Side chains at the interface of a minibinder and a DUF3892 protein

The target, a DUF3892 domain-containing protein from Actinomycetes (possibly one domain of it): MAVQITHVRFSGFQKTHEAISTFRWKNDGDGDTGDSSKAEMVDYLDNRGGRAFVSSGANRVEVGTVHPSGGTPYLRTYADKVWTNNLLSLPTF

The starting binder, 84 residues long: DAEREAFIEEALDLIDENPNGTDPELKFSIGERDFTIRIRSDQGKYIFQVNRDGDEYRLAISPDWDREEIRAALERFIAFVAEQ

Here is the predicted structure of the unmutated complex.
Amino acid sequence: MAVQITHVRFSGFQKTHEAISTFRWKNDGDGDTGDSSKAEMVDYLDNRGGRAFVSSGANRVEVGTVHPSGGTPYLRTYADKVWTNNLLSLPTF
Amino acid sequence: DAEREAFIEEALDLIDENPNGTDPELKFSIGERDFTIRIRSDQGKYIFQVNRDGDEYRLAISPDWDREEIRAALERFIAFVAEQ
Repeated sequence: MAVQITHVRFSGFQKTHEAISTFRWKNDGDGDTGDSSKAEMVDYLDNRGGRAFVSSGANRVEVGTVHPSGGTPYLRTYADKVWTNNLLSLPTF
Repeated sequence: DAEREAFIEEALDLIDENPNGTDPELKFSIGERDFTIRIRSDQGKYIFQVNRDGDEYRLAISPDWDREEIRAALERFIAFVAEQ
């Protein structure tokens, strides 16, 4: 199923995709909500057939993963040139 | 552009053929750069992945999505990768 990411928590002062440590989500199918770590979300997307998105008005932007050569895997959106660094624009918690 | 459209059409056709258990590979060129996008099937999803300067970028696509939704997601992915 798909989850909508609604809030993010950053691990420091820098608001970058790599710095998001925790994600608050809502399950699109049953309305369940939860908070998951970066690692849990990466596993969900990479290994468990999961789908995550960010909503901007009527539009959805898919969330993918990045496996950098240095550092830990993290989530990002691929629509950075439109008004929608959507993960980075979400409310914090 | 025409190269991106050709890749996307080939990827959509691959997804429609549903080659479970295979790891197809689509090679694509943009300008002076060659991109190798690997596609693997996992738990009913297609994982598109590309390595760029040591970083691996991944996008999961479900064959159950509307074709135009898949197209839009792939267009965003390719545009982003091309800028890396």

The site centres on the target strand from Arg60 to His67, flanked by a helix bearing Asp46 and a loop bearing Tyr78. The binder's fourth strand pairs with that strand, and its second helix lies against the loop. All structures and outcomes here are computed from predicted interfaces, and none is measured.

Each variant is built on the incumbent, the best design so far. Changes always name binder residues, and their contact partners always belong to the target.

What does Asp42Arg/Gln43Met/Arg58Asp/Leu59Phe do? Asp42 grazes the target's Asp46, Gln43 contacts Asn47 and Arg48, and Leu59 rests on Tyr78. Arg58 forms a salt bridge with Asp46, lies against His67 and makes backbone hydrogen bonds to Thr65 and Tyr78. The predicted loss is large, with no reliable placement of the binder. Putting an acid opposite Asp46 is a plausible cause, though it is not isolated.

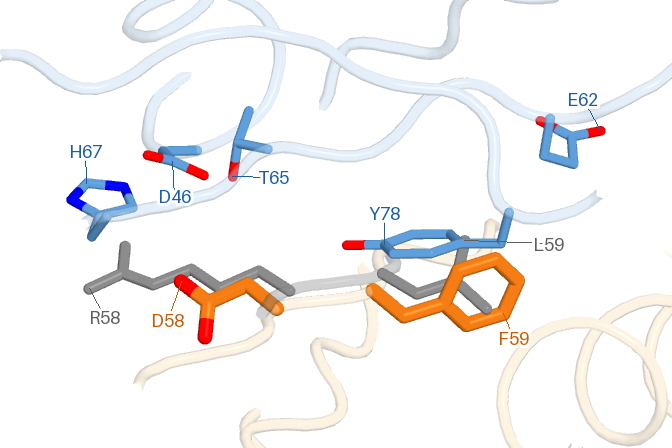
Arg58Asp/Leu59Phe laid onto the incumbent's pose near target Asp46, His67 and Tyr78, with old side chains gray, new ones orange and target residues blue. Each close-up shows one of several predicted models, with close polar atoms joined by dashes; the text follows the consensus of the predictions, so the two can differ.

How does Asp55Leu/Tyr57Leu/Trp65Glu/Phe80Glu fare? Asp55 touches Pro68 and hydrogen-bonds to the Ser69 backbone. Tyr57 covers Val66 and Tyr78, Trp65 meets Arg51 and Glu62, and Phe80 meets the target's Arg76 and Tyr78. The variant scores far below the incumbent and has no dependable pose. Removing three rings at once probably sacrifices too much packing.

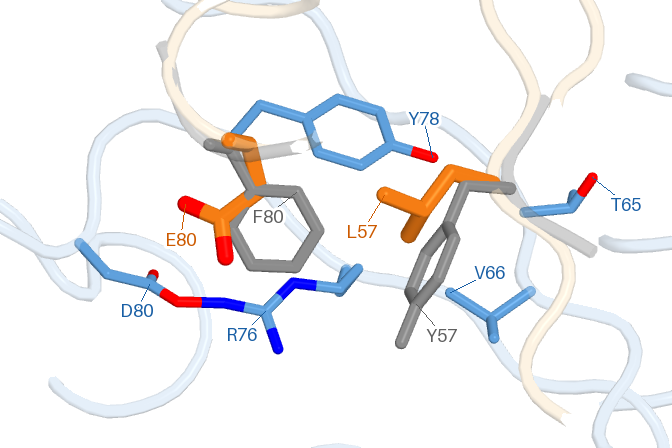
Phe80Glu/Tyr57Leu laid onto the incumbent's pose, with target Val66, Arg76 and Tyr78.

What about Arg76Lys/Glu83Ile? The binder's Arg76 brushes Arg60, Val61, Tyr78 and Ala79, while Glu83 forms a salt bridge with Lys81. The modelled interaction gets much weaker. Lys76 reaches Trp83 and Ile83 still touches Lys81, but the salt bridge is gone, as is Gln43's hydrogen bond. Lost charge pairing may explain part of the drop.

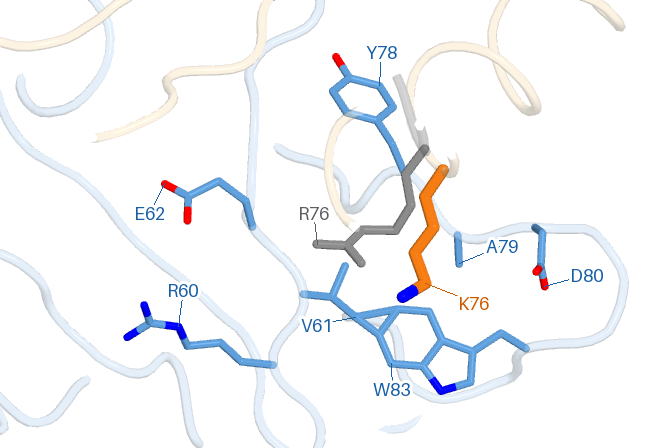
Arg76Lys beside target Tyr78, Ala79 and Trp83.

Does Phe35Tyr/Gln43Glu/Val50Leu/Glu83Ser help or hurt? Phe35 and Val50 have no lasting target contact, Gln43 hydrogen-bonds to the Asn47 backbone and touches Arg48, and Glu83 pairs with Lys81. The set is expected to reduce affinity. None of the new residues holds a contact, so two peripheral attachments disappear without replacement.

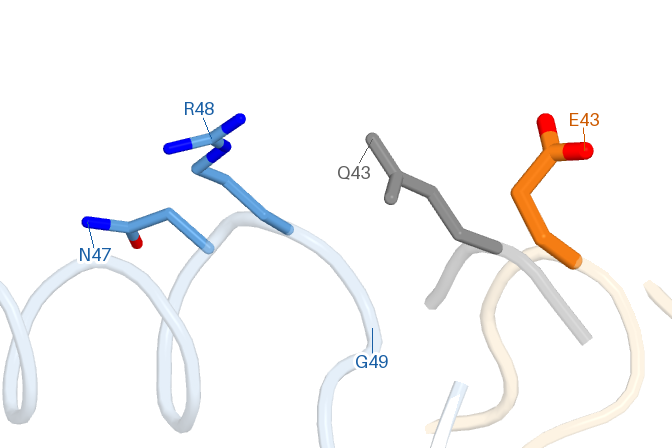
Gln43Glu beside target Asn47, Arg48 and Gly49.

What follows from Gly54Ser/Glu56His/Trp65Tyr/Arg76Asp? Gly54 and Glu56 pair through their backbones with Ser69 and His67, Trp65 lies on Arg51 and Glu62, and the binder's Arg76 makes only glancing contacts. The variant scores below the incumbent. Ser54 hydrogen-bonds to Ser69 and Tyr65 to Glu62, His56 leans on His67, and Asp76 meets Tyr78 and Ala79. However, Tyr57 leaves Tyr78 and Arg58 leaves His67, suggesting that the new contacts come at the expense of central packing.

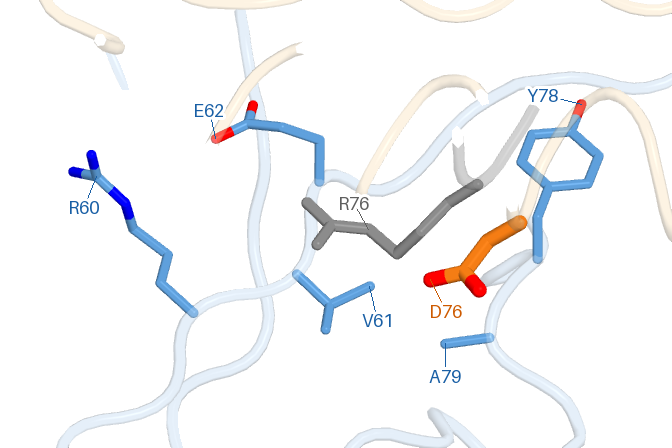
Arg76Asp beside target Arg60, Tyr78 and Ala79.

How does the interface respond to Asp42Glu/Leu59Lys/Glu69Ile/Ala73Gly? Leu59 sits on Tyr78, and Glu69 bridges to Arg51 while lying near the like-charged Glu62. Asp42 and Ala73 just reach Asp46 and Glu62, respectively. These changes are predicted to be very harmful, and the binder adopts a different pose. Lys59 now forms a salt bridge with Asp46 and hydrogen-bonds to Thr65 and His67, while the other three hold no contact. The lysine may be drawn to the site that Arg58 served, displacing the strand.

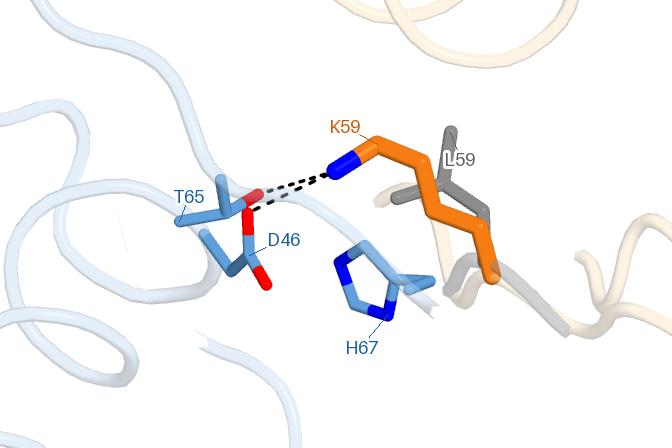
Leu59Lys with target Asp46, Thr65 and His67, the old binder laid onto the new pose.

What is the effect of Gly54Ser/Asp55Leu/Ala60Val/Ala73Arg? Gly54 and Asp55 hydrogen-bond to Ser69, with Asp55 also against Pro68. Ala60 has no steady partner, and Ala73 skims Glu62. A large loss is predicted. Ser54 keeps the backbone bond, Leu55 covers Val66 and Pro68, and Val60 touches Asp46. Arg73 pairs with Glu62 but approaches the positive Arg51. That repulsion, the missing hydrogen bond at 55 and Tyr57's departure from Tyr78 could each contribute.

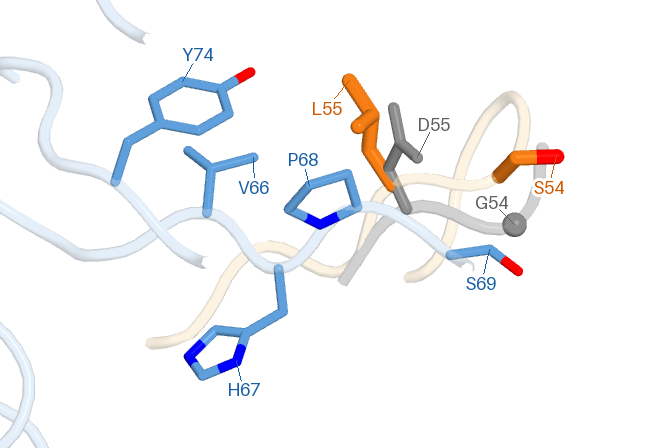
Asp55Leu/Gly54Ser beside target Val66, Pro68 and Ser69.

And Gly54Leu/Asp55Arg, which alters just the two residues facing Pro68 and Ser69? The modelled interaction weakens. Leu54 retains the backbone bond, and Arg55 lies on Val66 and Pro68 without hydrogen-bonding to Ser69. Elsewhere, Lys45 gains hydrogen bonds and Glu69 loses its bridge to Arg51. This end of the strand seems to prefer a short polar contact to extra bulk.

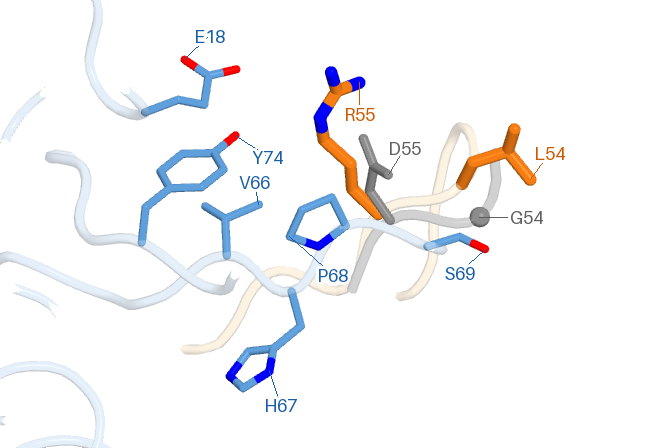
Asp55Arg/Gly54Leu beside target Val66, Pro68 and Ser69.

Where does Gly54Ala/Arg58Ala/Arg76Gln/Phe77Gly land? Gly54 bonds to Ser69, Arg58 engages Asp46 and His67, the binder's Arg76 has only light contacts, and Phe77 presses on Tyr78. It lands far below the incumbent, with no trustworthy pose. A salt bridge and an aromatic contact are removed together, and glycine may also loosen the helix.

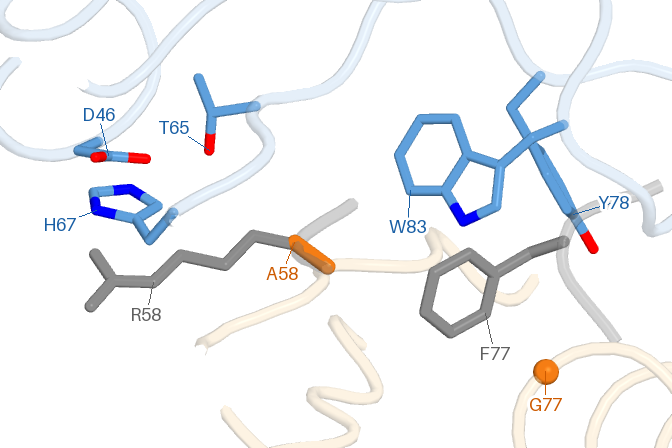
Arg58Ala/Phe77Gly with target Asp46, His67 and Tyr78.

What happens with Arg40Tyr/Gly54Asn/Arg58His/Arg76Tyr? Arg40 grazes Asp46, Arg58 forms the salt bridge to it, Gly54 bonds to Ser69, and the binder's Arg76 skirts Tyr78 and Ala79. Predicted affinity falls sharply, and the binder cannot be placed with confidence. Histidine is shorter than arginine and mostly neutral, so it is probably a poor partner for Asp46, although the other changes may share the blame.

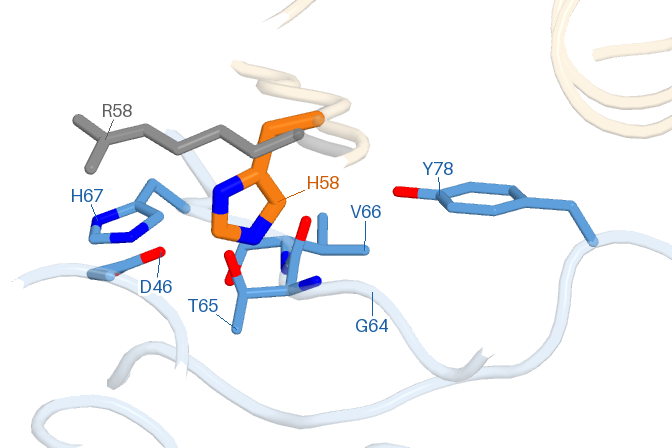
Arg58His laid onto the incumbent's pose, with target Asp46, Thr65 and His67.

How does Ile47Lys/Glu56Ser/Ala60Pro/Glu75Arg compare? Only Glu56 has a steady contact, its backbone pairing with His67. The variant scores above the incumbent and replaces it, so all four changes carry forward. Ser56 preserves the pairing, Lys47 hydrogen-bonds to the Asp46 backbone, and Pro60 fits against Arg51. Arg75 stays out of contact, and Gln43 loses its hydrogen bond. The gain plausibly comes from adding contacts while sparing the central ones, but no single change can be credited.

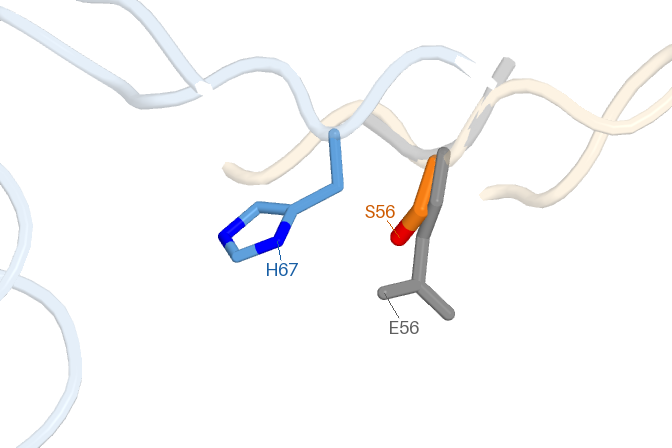
Glu56Ser beside target His67.

What comes of Thr22Lys/Trp65Leu? Thr22 makes no lasting contact, and in the new incumbent Trp65 spreads over Arg60, Val61 and Glu62. The pair is expected to enhance affinity, and this variant becomes the incumbent. Lys22 has no partner, and Leu65 touches only Glu62. Ser62 now hydrogen-bonds to Arg60, and Asp64 takes over a salt bridge to it from Glu69. The smaller side chain may let this loop settle closer to the target.

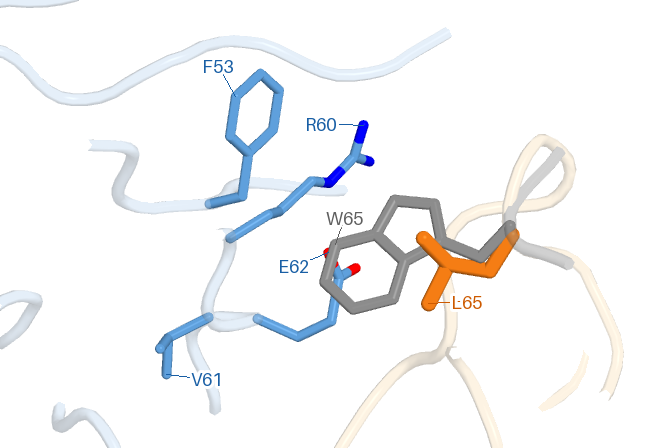
Trp65Leu beside target Arg60, Val61 and Glu62.

What does Asp16Glu/Asp42Leu/Lys45Val/Ser62Ala bring? Asp16 has no partner, and Asp42 lightly touches Leu45, Asp46 and Gly49. Lys45 hydrogen-bonds to the Gly49 backbone and Ser62 to Arg60 and Glu62, and both lie against Arg51. The result is a predicted loss. Leu42 meets Asn47 and Gly49, and Val45 and Ala62 keep some packing but lose the hydrogen bonds. Tyr46, Pro60 and Ile61 also let go of Arg51. Nonpolar contact appears to be a poor substitute for this polar network, even with a new bridge from Asp64 to Arg51.

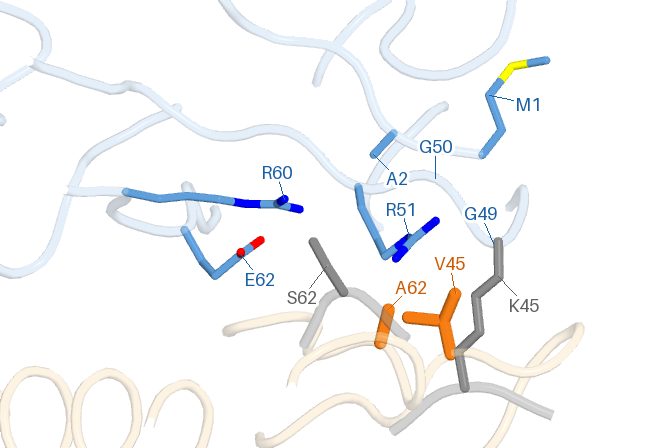
Ser62Ala/Lys45Val with target Gly49, Arg51, Arg60 and Glu62.

How about Val50Ile/Ala73Ser, at two positions with no steady target contact? The pair is predicted to be harmless, scoring about level with the incumbent, which stays. Ile50 still has no partner and Ser73 only skims Glu62, so these conservative changes leave the interface much as it was.

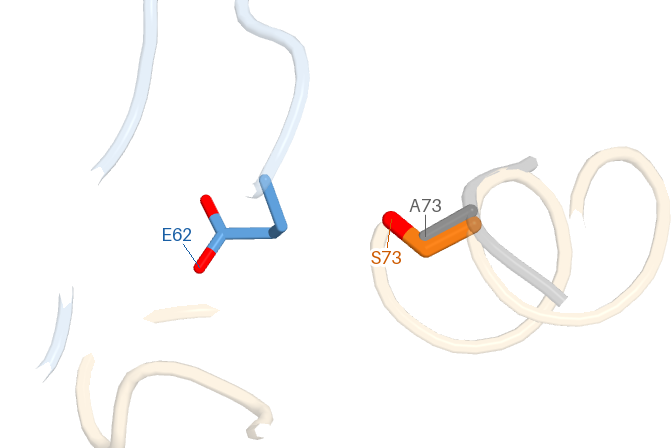
Ala73Ser beside target Glu62.

What results from Lys45Phe/Pro63Met? Lys45 bonds to Gly49 and lies along Arg51, which Pro63 grazes. The modelled interaction becomes far weaker. Phe45 touches Gly49 and Arg51 but cannot donate the side-chain hydrogen bond, and Met63 has no partner. Tyr46 and Pro60 lose Arg51, and Asp55 loses a bond to Ser69. The bulky ring, or a loop loosened without its proline, may unsettle the fit.

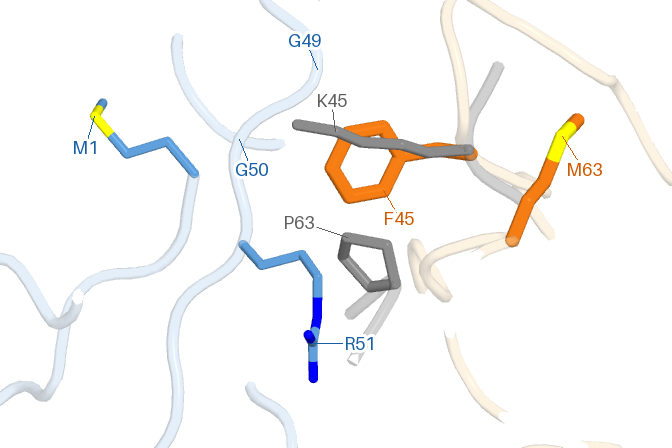
Lys45Phe/Pro63Met beside target Gly49 and Arg51.

Is Asp42Gln/Phe80Met a gain or a loss? Asp42 sits at the fringe near Leu45, Asp46 and Gly49, while Phe80 rests on the target's Arg76 and Tyr78. It is a predicted loss. Gln42 holds no contact, and Met80 keeps Tyr78 but trades Arg76 for Ala79. A flat ring probably fits the arginine and tyrosine better than a flexible chain does.

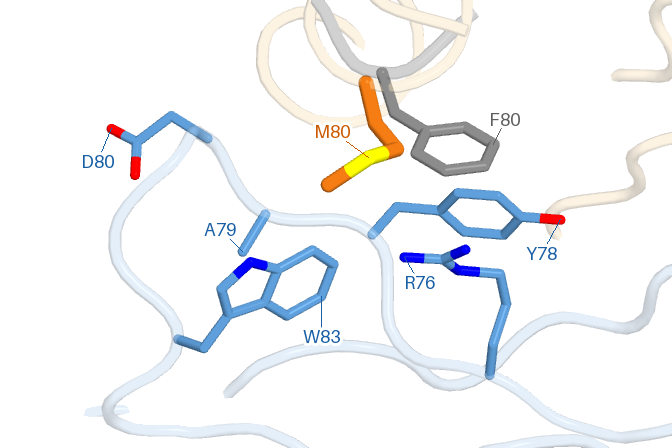
Phe80Met with target Arg76, Tyr78 and Ala79.

What does Lys45Arg/Tyr46Leu/Arg58Ala/Leu59Val do? Lys45 contacts Gly49 and Arg51, the Tyr46 backbone bonds to Arg51, Arg58 engages Asp46 and His67, and Leu59 rests on Tyr78. The variant is expected to reduce affinity greatly. Arg45 merely touches Gly49, Leu46 disengages, and Lys47 loses its bond to Asp46. Val59 meets Glu62, Gly64 and Tyr78. Ala58 keeps both backbone bonds but loses the salt bridge and His67, suggesting that strand pairing needs side-chain support.

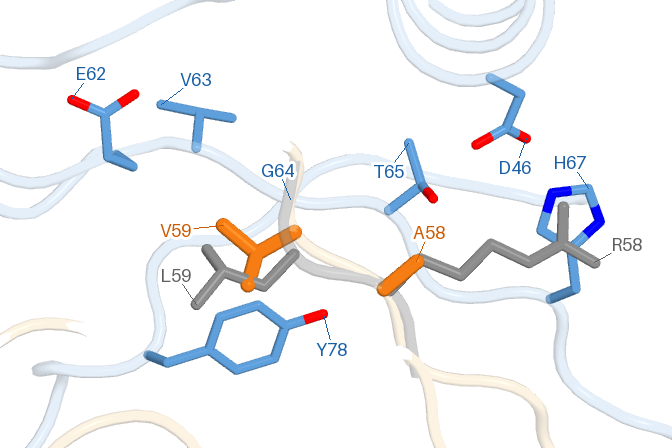
Arg58Ala/Leu59Val with target Asp46, Thr65, His67 and Tyr78.

How does Asp55Tyr/Leu59Val perform? Asp55 touches Pro68 and hydrogen-bonds to both the backbone and side chain of Ser69, while Leu59 lies on Tyr78. The variant scores well below the incumbent, a large drop. Tyr55 covers Val66 and Pro68 but forfeits those bonds, although Gly54 picks up a backbone bond to Ser69. Val59 again meets Glu62, Gly64 and Tyr78. The lost aspartate bonds or valine's branched shape may be responsible, and the two effects cannot be separated.

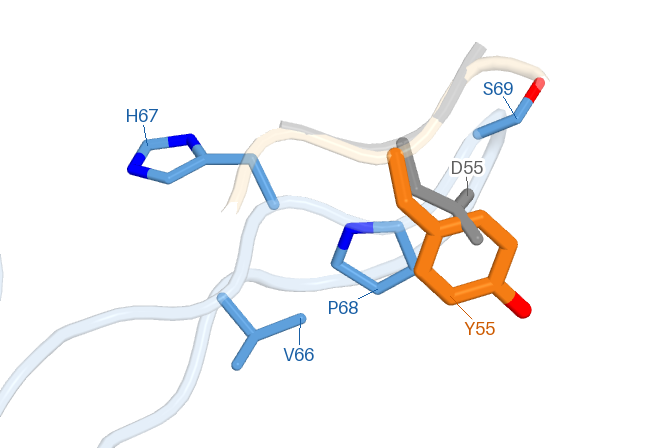
Asp55Tyr beside target Val66, Pro68 and Ser69.

The best design overall carries Thr22Lys/Ile47Lys/Glu56Ser/Ala60Pro/Trp65Leu/Glu75Arg. It scores above the start, and its interface is predicted with confidence.

Its sequence: DAEREAFIEEALDLIDENPNGKDPELKFSIGERDFTIRIRSDQGKYKFQVNRDGDSYRLPISPDLDREEIRAALRRFIAFVAEQ

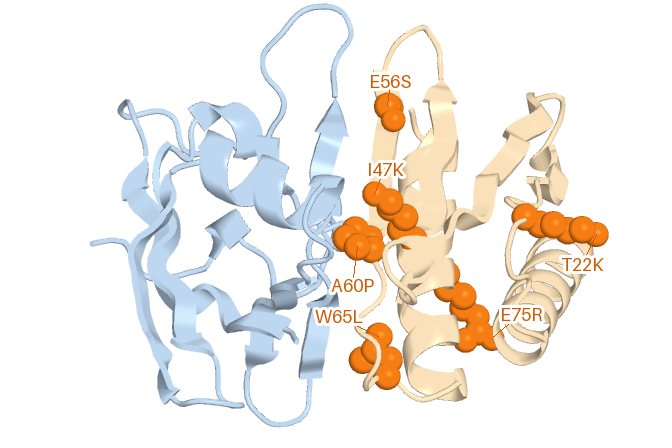
The whole final complex, with the target pale blue, the binder pale orange and side chains that differ from the start as orange spheres.

What does this target want from a binder? Because the changes came in groups, preferences at single positions are inferences. The predictions favor a strand paired with the target's Thr65 and His67, carrying a long, positive Arg58 for Asp46 and a short, polar Asp55 for Ser69. Serine suffices at binder position 56, where the backbone does the bonding. The target's Tyr78 is best served by the binder's Tyr57, Leu59, Phe77 and Phe80, with Glu83 pairing with Lys81 nearby.

Along the polar edge, the predictions favor Lys45 and Lys47 as donors to the target backbone, Pro60 against Arg51, Ser62 and Asp64 facing Arg60, and leucine in place of tryptophan at 65. They disfavor removing Arg58, enlarging Gly54 or Asp55, thinning the aromatic cluster, putting a charge at 59, and trading hydrogen bonds or salt bridges for nonpolar bulk.